# Questions at the face of CspA: a nanobody, change by change

What are the two partners? The target is the cold shock-like protein CspA from Pseudomonadota, and the binder is a nanobody.

Target, CspA: MTTSTQTGTVKFFNATKGFGFIAPQDGSKDVFVHISAVERAGLGTLNENQKVSFDTERGDNGKISATNLKAL

Binder, starting nanobody: QVQLVESGGGLVQPGGSLRLSCAASGFTVSTNDMGWFRQDPGKEREFVAALFSDGGSTAYADSVKGRFTISRDNAKNTLYLQMNNPKPEDTAVYYCARLGITYDGGPAQLDEYWGQGTQVTVSS

Modelled complex:
Amino acid sequence: MTTSTQTGTVKFFNATKGFGFIAPQDGSKDVFVHISAVERAGLGTLNENQKVSFDTERGDNGKISATNLKAL
Amino acid sequence: QVQLVESGGGLVQPGGSLRLSCAASGFTVSTNDMGWFRQDPGKEREFVAALFSDGGSTAYADSVKGRFTISRDNAKNTLYLQMNNPKPEDTAVYYCARLGITYDGGPAQLDEYWGQGTQVTVSS
């Protein structure tokens, strides 16, 4: 199975609002993450400064979001 | 139509203070998640602060915690960023943003809208 994978650090995650941002390790633009992706990964939540691996996906509006999250 | 107009940028001395304003029209600030981002010359945009509609909870980037404060004035439909003790590394164009989420038949995605930006320069 082949996936596009990056690593990064959670800048914030607001579980009540259901979203946050991840700062990619390579210094590229912060990546949006929704709580649905966190739940699909089997993670309860994300914590500020937590290290994660993730893939990116492009939505119908052309925006990029994190998917296939894994805690590191 | 949605408009965000930033103002209040300029030159500030290290250790001073500056307040940025973001006047919103076409939507209500208090019922939307709002944020400030900044872009250094030659770098990608980075998150600075968010103010959430769920009772005013906030988030801050580590680099600004304890120095910057995000707030809003609901009567003026305006978002603020109070910048205390700015440092030369805070020099950037600061952008106000509305942080929307779309669920248009797929995974939830950010549906952001940006202002034009305001330049903040912290002298060294």
């Amino acid at each position: 199975m082949t996936t596009s994978t990056q690593t990064g650090t959670v800048k914030f995650f607001n579980a009540t609002k259901g979203f946050g941002f991840i700062a990619p390790q390579d210094g590229s633009k912060d990546v949006f993450v929704h709580i649905s992706a966190v739940e699909r990964a089997g993670l309860g939540t994300l914590n500020e400064n937590q290290k994660v691996s993730f893939d990116t996906e492009r939505g119908d509006n052309g925006k990029i979001s994190a998917t296939n999250l894994k805690a590191l | 139509q949605v408009q965000l107009v930033e103002s209040g940028g300029g030159l500030v001395q290290p250790g001073g203070s500056l307040r940025l304003s973001c006047a919103a029209s076409g939507f209500t600030v208090s019922t939307n998640d709002m944020g400030w981002f900044r872009q250094d010359p030659g770098k990608e945009r980075e998150f600075v602060a968010a103010l959430f509609s769920d009772g005013g909870s906030t988030a801050y980037a580590d680099s600004v915690k304890g120095r910057f404060t995000i707030s809003r004035d609901n009567a003026k439909n305006t978002l603020y960023l109070q910048m205390n003790n700015p440092k030369p590394e805070d020099t950037a164009v600061y952008y106000c943003a509305r942080l929307g989420i779309t669920y248009d038949g797929g995974p939830a995605q950010l549906d952001e809208y940006w202002g034009q930006g305001t330049q903040v320069t912290v002298s060294s």

Residues are numbered sequentially along each chain. All structures and outcomes here are computed by a model, not measured.

What does the site look like? CspA is a small nucleic-acid-binding protein, and the nanobody sits on a face rich in aromatic residues: target Phe12, Phe19, Phe21, Phe32 and His34. Charged residues surround them, with Lys11, Lys17 and Lys63 positive and Glu48, Glu57 and Asp60 negative.

How does the starting nanobody meet it? Binder Phe52, in CDR2, lies against Phe12 and Phe19, while Asp33, in CDR1, forms a salt bridge with Lys17. In CDR3, Leu99, Ile101 and Leu110 cover target Phe19, Phe21 and Phe32, and Glu112 pairs with Lys63. Nearby, Gln109 touches Gly59, Pro107 rests on Glu57, and Asp104 sits near the like-charged Asp60.

## D104I with Q109F

What if two CDR3 residues turn hydrophobic together? Asp104 has a like charge close by in target Asp60; Gln109 touches Gly59 and hydrogen-bonds to its backbone.

Result: The mutant comes out ahead in the prediction and becomes the working design. Phe109 now covers Gly59, Lys63, Ile64 and Ser65, while the backbone of Ile104 hydrogen-bonds to Asn61. A broader nonpolar contact at 109 and one less negative charge near Asp60 may both help, but the pair cannot be split here.

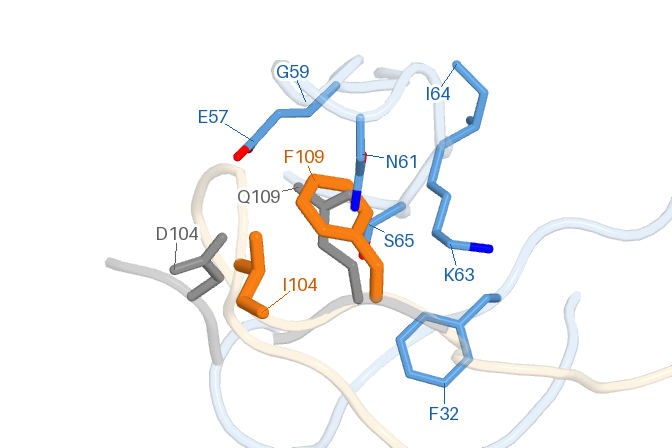
D104I and Q109F, with the old side chains gray, the new ones orange and target residues such as Gly59, Asn61, Lys63 and Ile64 blue. Each close-up shows one of several predicted models, with close polar atoms joined by dashes; the text goes by what most predictions agree on, which may be fewer bonds.

## F109S

Can a small polar residue hold position 109? Phe109 lies across target Gly59, Lys63, Ile64 and Ser65.

Result: This change is computed to be strongly unfavorable, so the working design stays. The model finds no dependable placement for the mutant. Serine is too small to replace the ring's contact area, which is a likely reason for the loss.

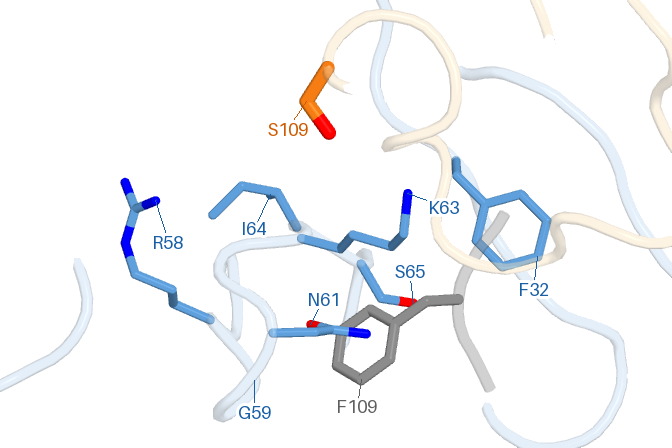
F109S laid onto the earlier design's pose, near target Gly59, Lys63, Ile64 and Ser65.

## F109W with E112D

What if the ring at 109 grows while the acid at 112 shortens? Phe109 covers the Gly59 to Ser65 stretch, and Glu112 forms a salt bridge with target Lys63.

Result: By the model, the mutant is far less likely to bind, and the working design is kept. Its predicted pose is unreliable, so there are no new contacts to read. Both replacements keep the general chemistry, and the cause remains open.

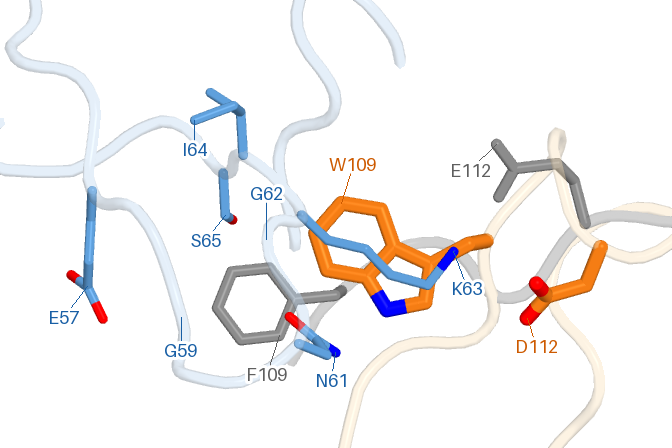
F109W and E112D laid onto the earlier design's pose, near target Glu57, Gly59, Lys63 and Ile64.

## S53T

Does an extra methyl group matter in CDR2? Ser53 hydrogen-bonds to target Lys17.

Result: The mutant comes out level with the working design, which is left unchanged. Thr53 keeps the hydrogen bond to Lys17, and neighboring Asp54 gains one to Asn14. The retained hydroxyl group probably explains why so little changes.

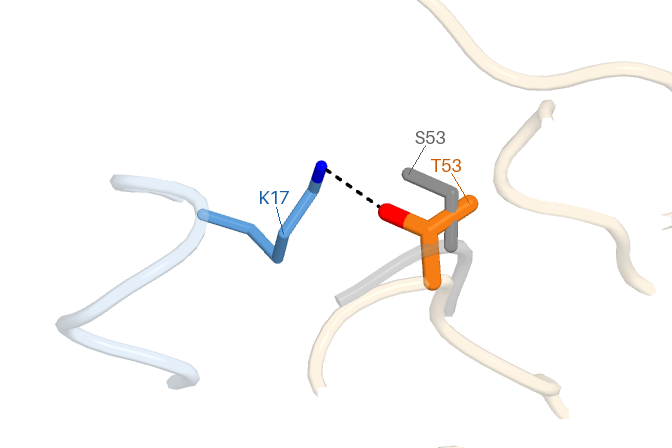
S53T beside target Lys17.

## I104D

What if the acid returns at 104, alone? In the working design, the backbone of Ile104 hydrogen-bonds to target Asn61.

Result: The mutant falls far behind in the prediction and is not carried forward. The modelled complex is no longer well defined. A negative charge returning near Asp60 could contribute, although without a trusted pose this is only a suggestion.

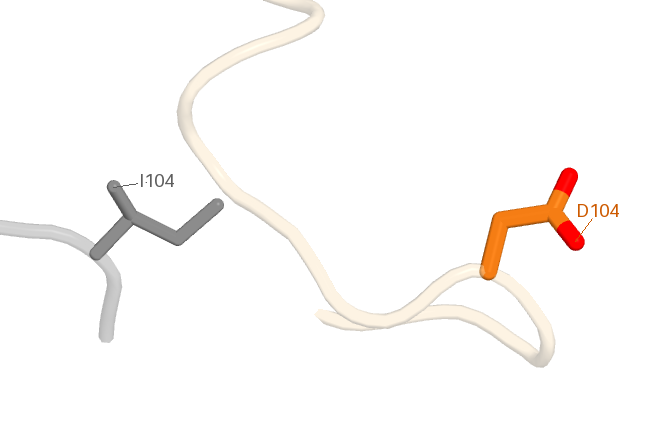
I104D laid onto the earlier design's pose, with no target residue close enough to be drawn.

## L110V

Can a smaller hydrophobic residue do the work of Leu110? This CDR3 side chain rests on target Phe21 and Phe32, and its backbone hydrogen-bonds to Lys63.

Result: The change is computed to be highly unfavorable, and Leu110 stays. The model does not settle on a binding pose. Valine is still nonpolar but smaller, so it may fill the space beside the two aromatic rings less well.

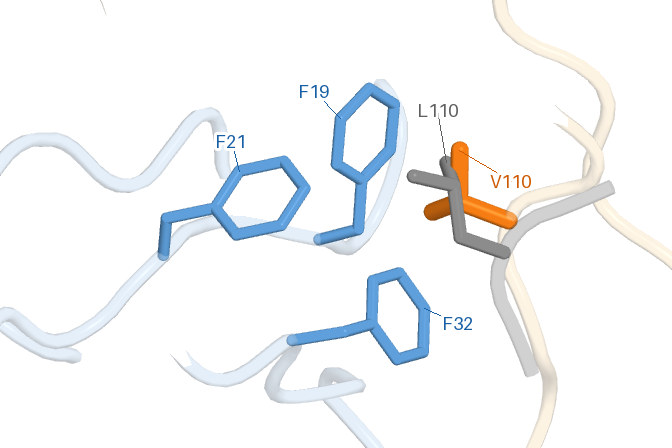
L110V near target Phe19, Phe21 and Phe32.

## T102S

What does removing one methyl group do at 102? Thr102, in CDR3, lies against target Lys63.

Result: The mutant is less likely to bind, by the model, and the working design stands. Ser102 has no reliable modelled contacts. Lost contact area against Lys63 is a plausible reason, since serine keeps the hydroxyl but not the methyl.

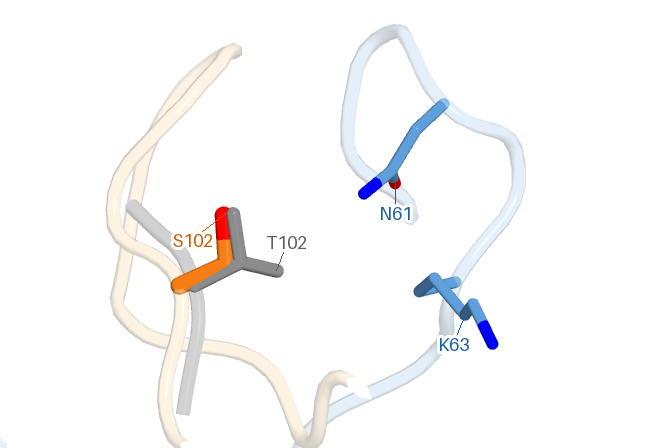
T102S near target Asn61 and Lys63.

## I104D with P107K

What if the acid at 104 returns together with a positive charge at 107? Ile104 makes its backbone hydrogen bond to target Asn61, and Pro107 rests on Glu57.

Result: This time the mutant comes out ahead in the prediction and becomes the working design. Lys107 forms a salt bridge with Glu57, while the Asp104 side chain hydrogen-bonds to the backbone of Asp60 and Asn61. Since I104D alone fares far worse, P107K makes the difference in this setting, probably through its charge pairing.

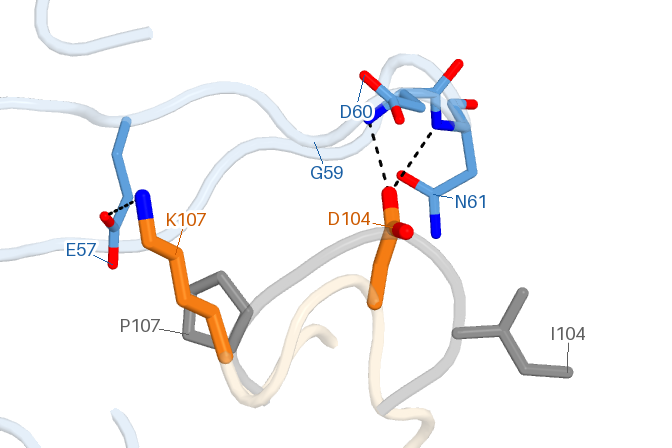
I104D and P107K near target Glu57, Gly59, Asp60 and Asn61.

## L99T with K107F

What if a hydrophobic residue becomes polar and a charged one becomes aromatic? Leu99 lies on target Phe19; Lys107 forms a salt bridge with Glu57.

Result: The pair is computed to be heavily unfavorable, so both original residues remain. No trustworthy pose emerges. Less nonpolar contact at Phe19 and a lost charge pair at Glu57 are both likely costs, but the two cannot be weighed separately.

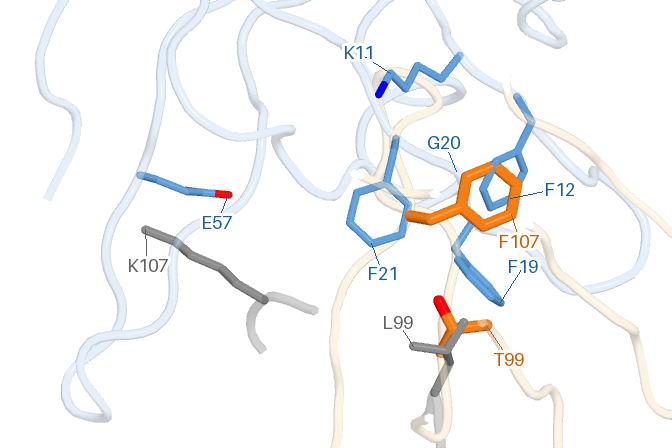
L99T and K107F laid onto the earlier design's pose, near target Phe12, Phe19, Phe21 and Glu57.

## A108S

Is there room for a hydroxyl group at 108? Ala108 touches target His34, and its backbone hydrogen-bonds to Ser65.

Result: The mutant comes out behind in the prediction, and Ala108 is kept. Yet Ser108 shows the same contact with His34 and the same backbone hydrogen bond. The contacts do not explain the loss.

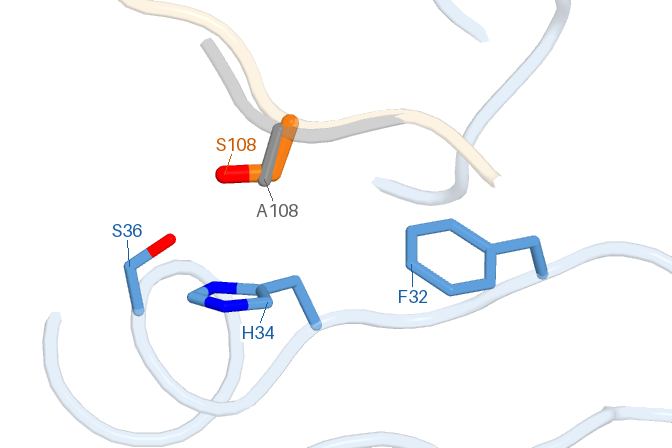
A108S near target Phe32, His34 and Ser36.

## F109G with D111N

What if 109 loses its side chain and 111 loses its charge? Phe109 covers target Arg58, Gly59, Lys63, Ile64 and Ser65, whereas Asp111 makes only a marginal contact with Lys63.

Result: By the model, this mutant is much less likely to bind, and the working design does not move. Gly109 keeps only a faint contact with Phe32, Asn111 has no lasting one, and the backbone hydrogen bonds from Ala108 and Leu110 disappear. The missing ring is a likely contributor, though the changes came together.

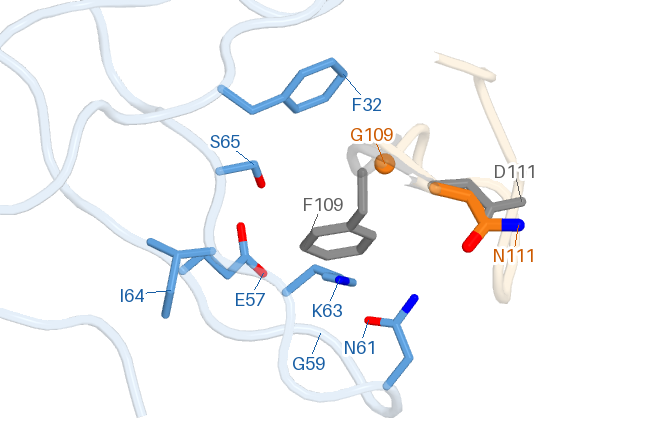
F109G and D111N near target Phe32, Gly59, Lys63 and Ile64.

## D104N with D111N

Do these two acids need their charges? Asp104 hydrogen-bonds to the backbone of target Asp60 and Asn61 while sitting near Asp60's like charge; Asp111 only grazes Lys63.

Result: The prediction hardly shifts, and the working design is retained. Asn104 still hydrogen-bonds to the backbone of Asp60, while Asn111 makes no steady contact. Keeping a polar side chain at 104 may be enough to preserve the balance.

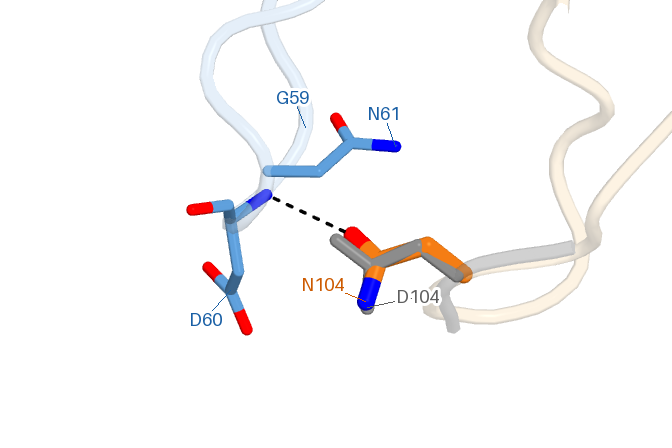
D104N near target Gly59, Asp60 and Asn61.

## N32S with F109W

What does a larger ring at 109 do beside a small change in CDR1? Asn32 has no steady target contact, and Phe109 covers the stretch from Arg58 to Ser65.

Result: The mutant is computed to be neither favorable nor unfavorable overall, so it is not adopted. Trp109 adds contacts with Glu57 and Asn61, and binder Glu46 gains a salt bridge with Lys11. However, hydrogen bonds from Asp104 and Ala108 are lost, so gains and losses may offset each other.

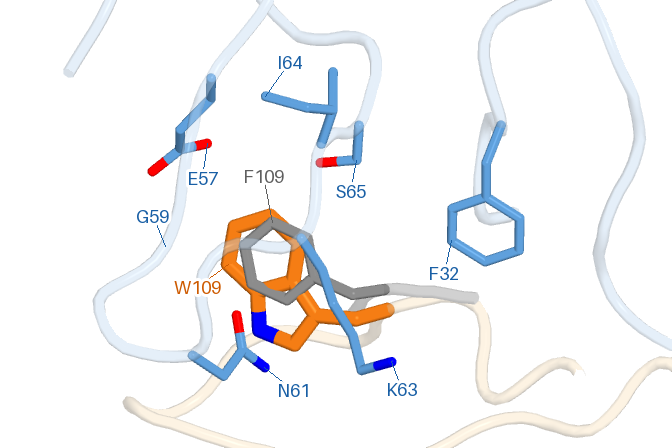
F109W near target Glu57, Gly59, Asn61, Lys63 and Ile64.

## F109W with E112D, on the current design

Does this pair behave differently now that Asp104 and Lys107 are present? Phe109 still spans Arg58 to Ser65, and Glu112 still pairs with target Lys63.

Result: Here the mutant is more likely to bind, by the model, and it becomes the working design. Trp109 reaches Glu57 and Asn61 as well, and Asp112 keeps the salt bridge with Lys63. The larger aromatic surface may help, but its benefit depends on the surrounding sequence and cannot be separated from E112D.

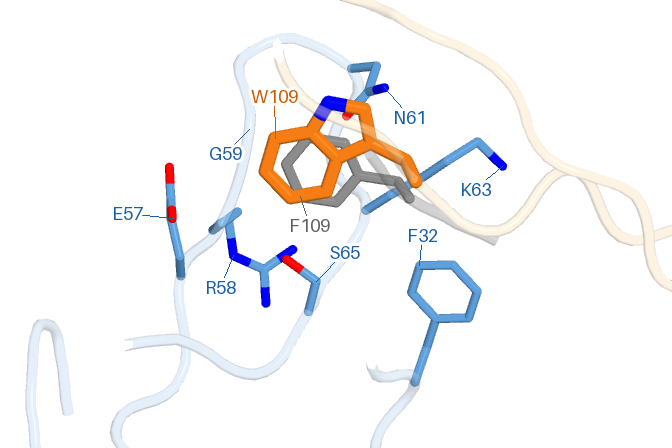
F109W near target Glu57, Arg58, Gly59, Asn61 and Lys63.

## F52T with D111W

What if CDR2 gives up its ring while CDR3 gains one? Phe52 lies against target Phe12, Asn14, Lys17 and Phe19; Asp111 has only a marginal contact with Lys63.

Result: The mutant drops far behind in the prediction, and the working design remains. Its pose is not dependable. Losing the aromatic contact of Phe52 is a plausible cause, but D111W may also contribute.

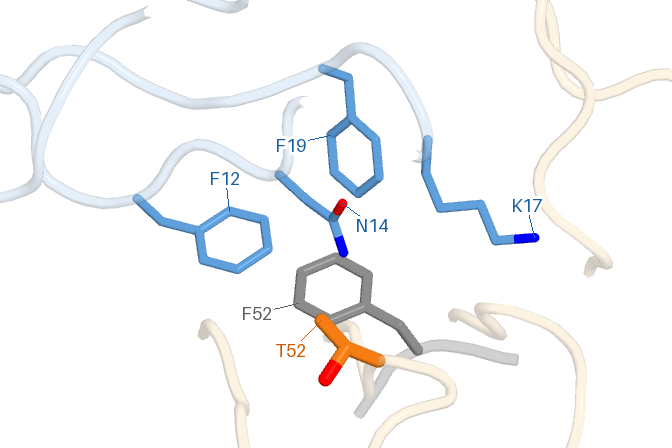
F52T near target Phe12, Asn14, Lys17 and Phe19.

## K107R

Is one positive side chain as good as another at 107? Lys107 touches target Glu57 and forms a salt bridge with it.

Result: This change is computed to be favorable, and Arg107 joins the working design. It keeps the salt bridge and also contacts Arg40, despite the like charge there. The backbone of Ala108 regains its hydrogen bond to Ser65. Arginine's larger side chain may provide the extra contact.

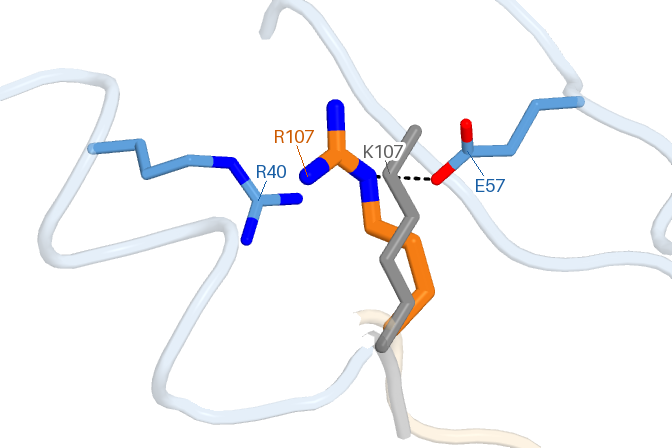
K107R near target Arg40 and Glu57.

## I101V with L110M

Can two hydrophobic residues be exchanged for others? Ile101 touches target Phe19 and His34; Leu110 rests on Phe21 and Phe32, with a backbone hydrogen bond to Lys63.

Result: The mutant is less likely to bind, by the model, and is set aside. Val101 keeps His34 but loses Phe19, while Met110 keeps both rings but loses the backbone bond. The smaller side chain at 101 may matter, though the pair hides each share.

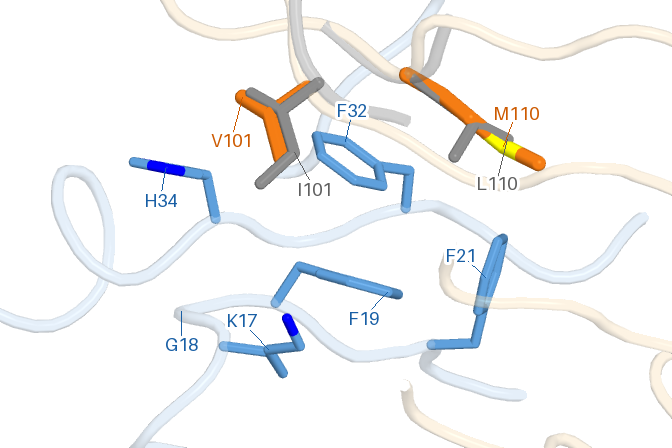
I101V and L110M near target Phe19, Phe21, Phe32 and His34.

## The overall best

Which design leads at the end? It is the one completed by K107R, predicted to be far better than the start. Relative to the starting nanobody it carries P107R, Q109W and E112D; position 104 is aspartate again.

Final nanobody: QVQLVESGGGLVQPGGSLRLSCAASGFTVSTNDMGWFRQDPGKEREFVAALFSDGGSTAYADSVKGRFTISRDNAKNTLYLQMNNPKPEDTAVYYCARLGITYDGGRAWLDDYWGQGTQVTVSS

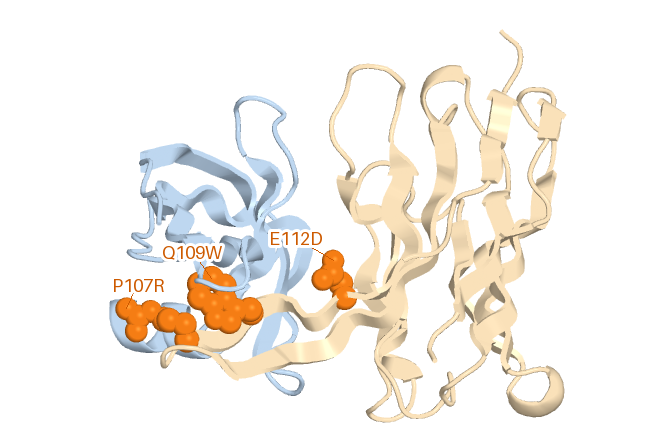
The whole final complex, target pale blue and binder pale orange, with the side chains that differ from the start as orange spheres.

## What this target wants from a binder

Which positions carry the interface? The predictions favor a hydrophobic core facing the target's aromatic residues: Phe52 on Phe12 and Phe19, Leu99 and Ile101 on Phe19, and Leu110 on Phe21 and Phe32. Valine at 110 is predicted to be costly; the trials at 52, 99 and 101 point the same way, but each included a second change.

What belongs at 109? A broad aromatic side chain, set against the stretch from Glu57 to Ser65. Serine fares far worse alone, and glycine does so alongside D111N. Tryptophan is no automatic gain over phenylalanine: its outcome varies with the rest of the sequence.

Where does charge help? A positive residue at 107 suits target Glu57, with arginine predicted to be better than lysine. An acid at 112 suits Lys63, and Asp33 pairs with Lys17. Position 104 depends on its setting: aspartate does poorly beside Pro107 but works with Lys107.

What is best avoided? The predictions speak against shrinking Leu110 or the ring at 109, and against trimming Thr102 or adding a hydroxyl at Ala108. Ser53 tolerates threonine. Above all, a change should be judged in its current background, because the same pair at 109 and 112 fails in one and succeeds in another.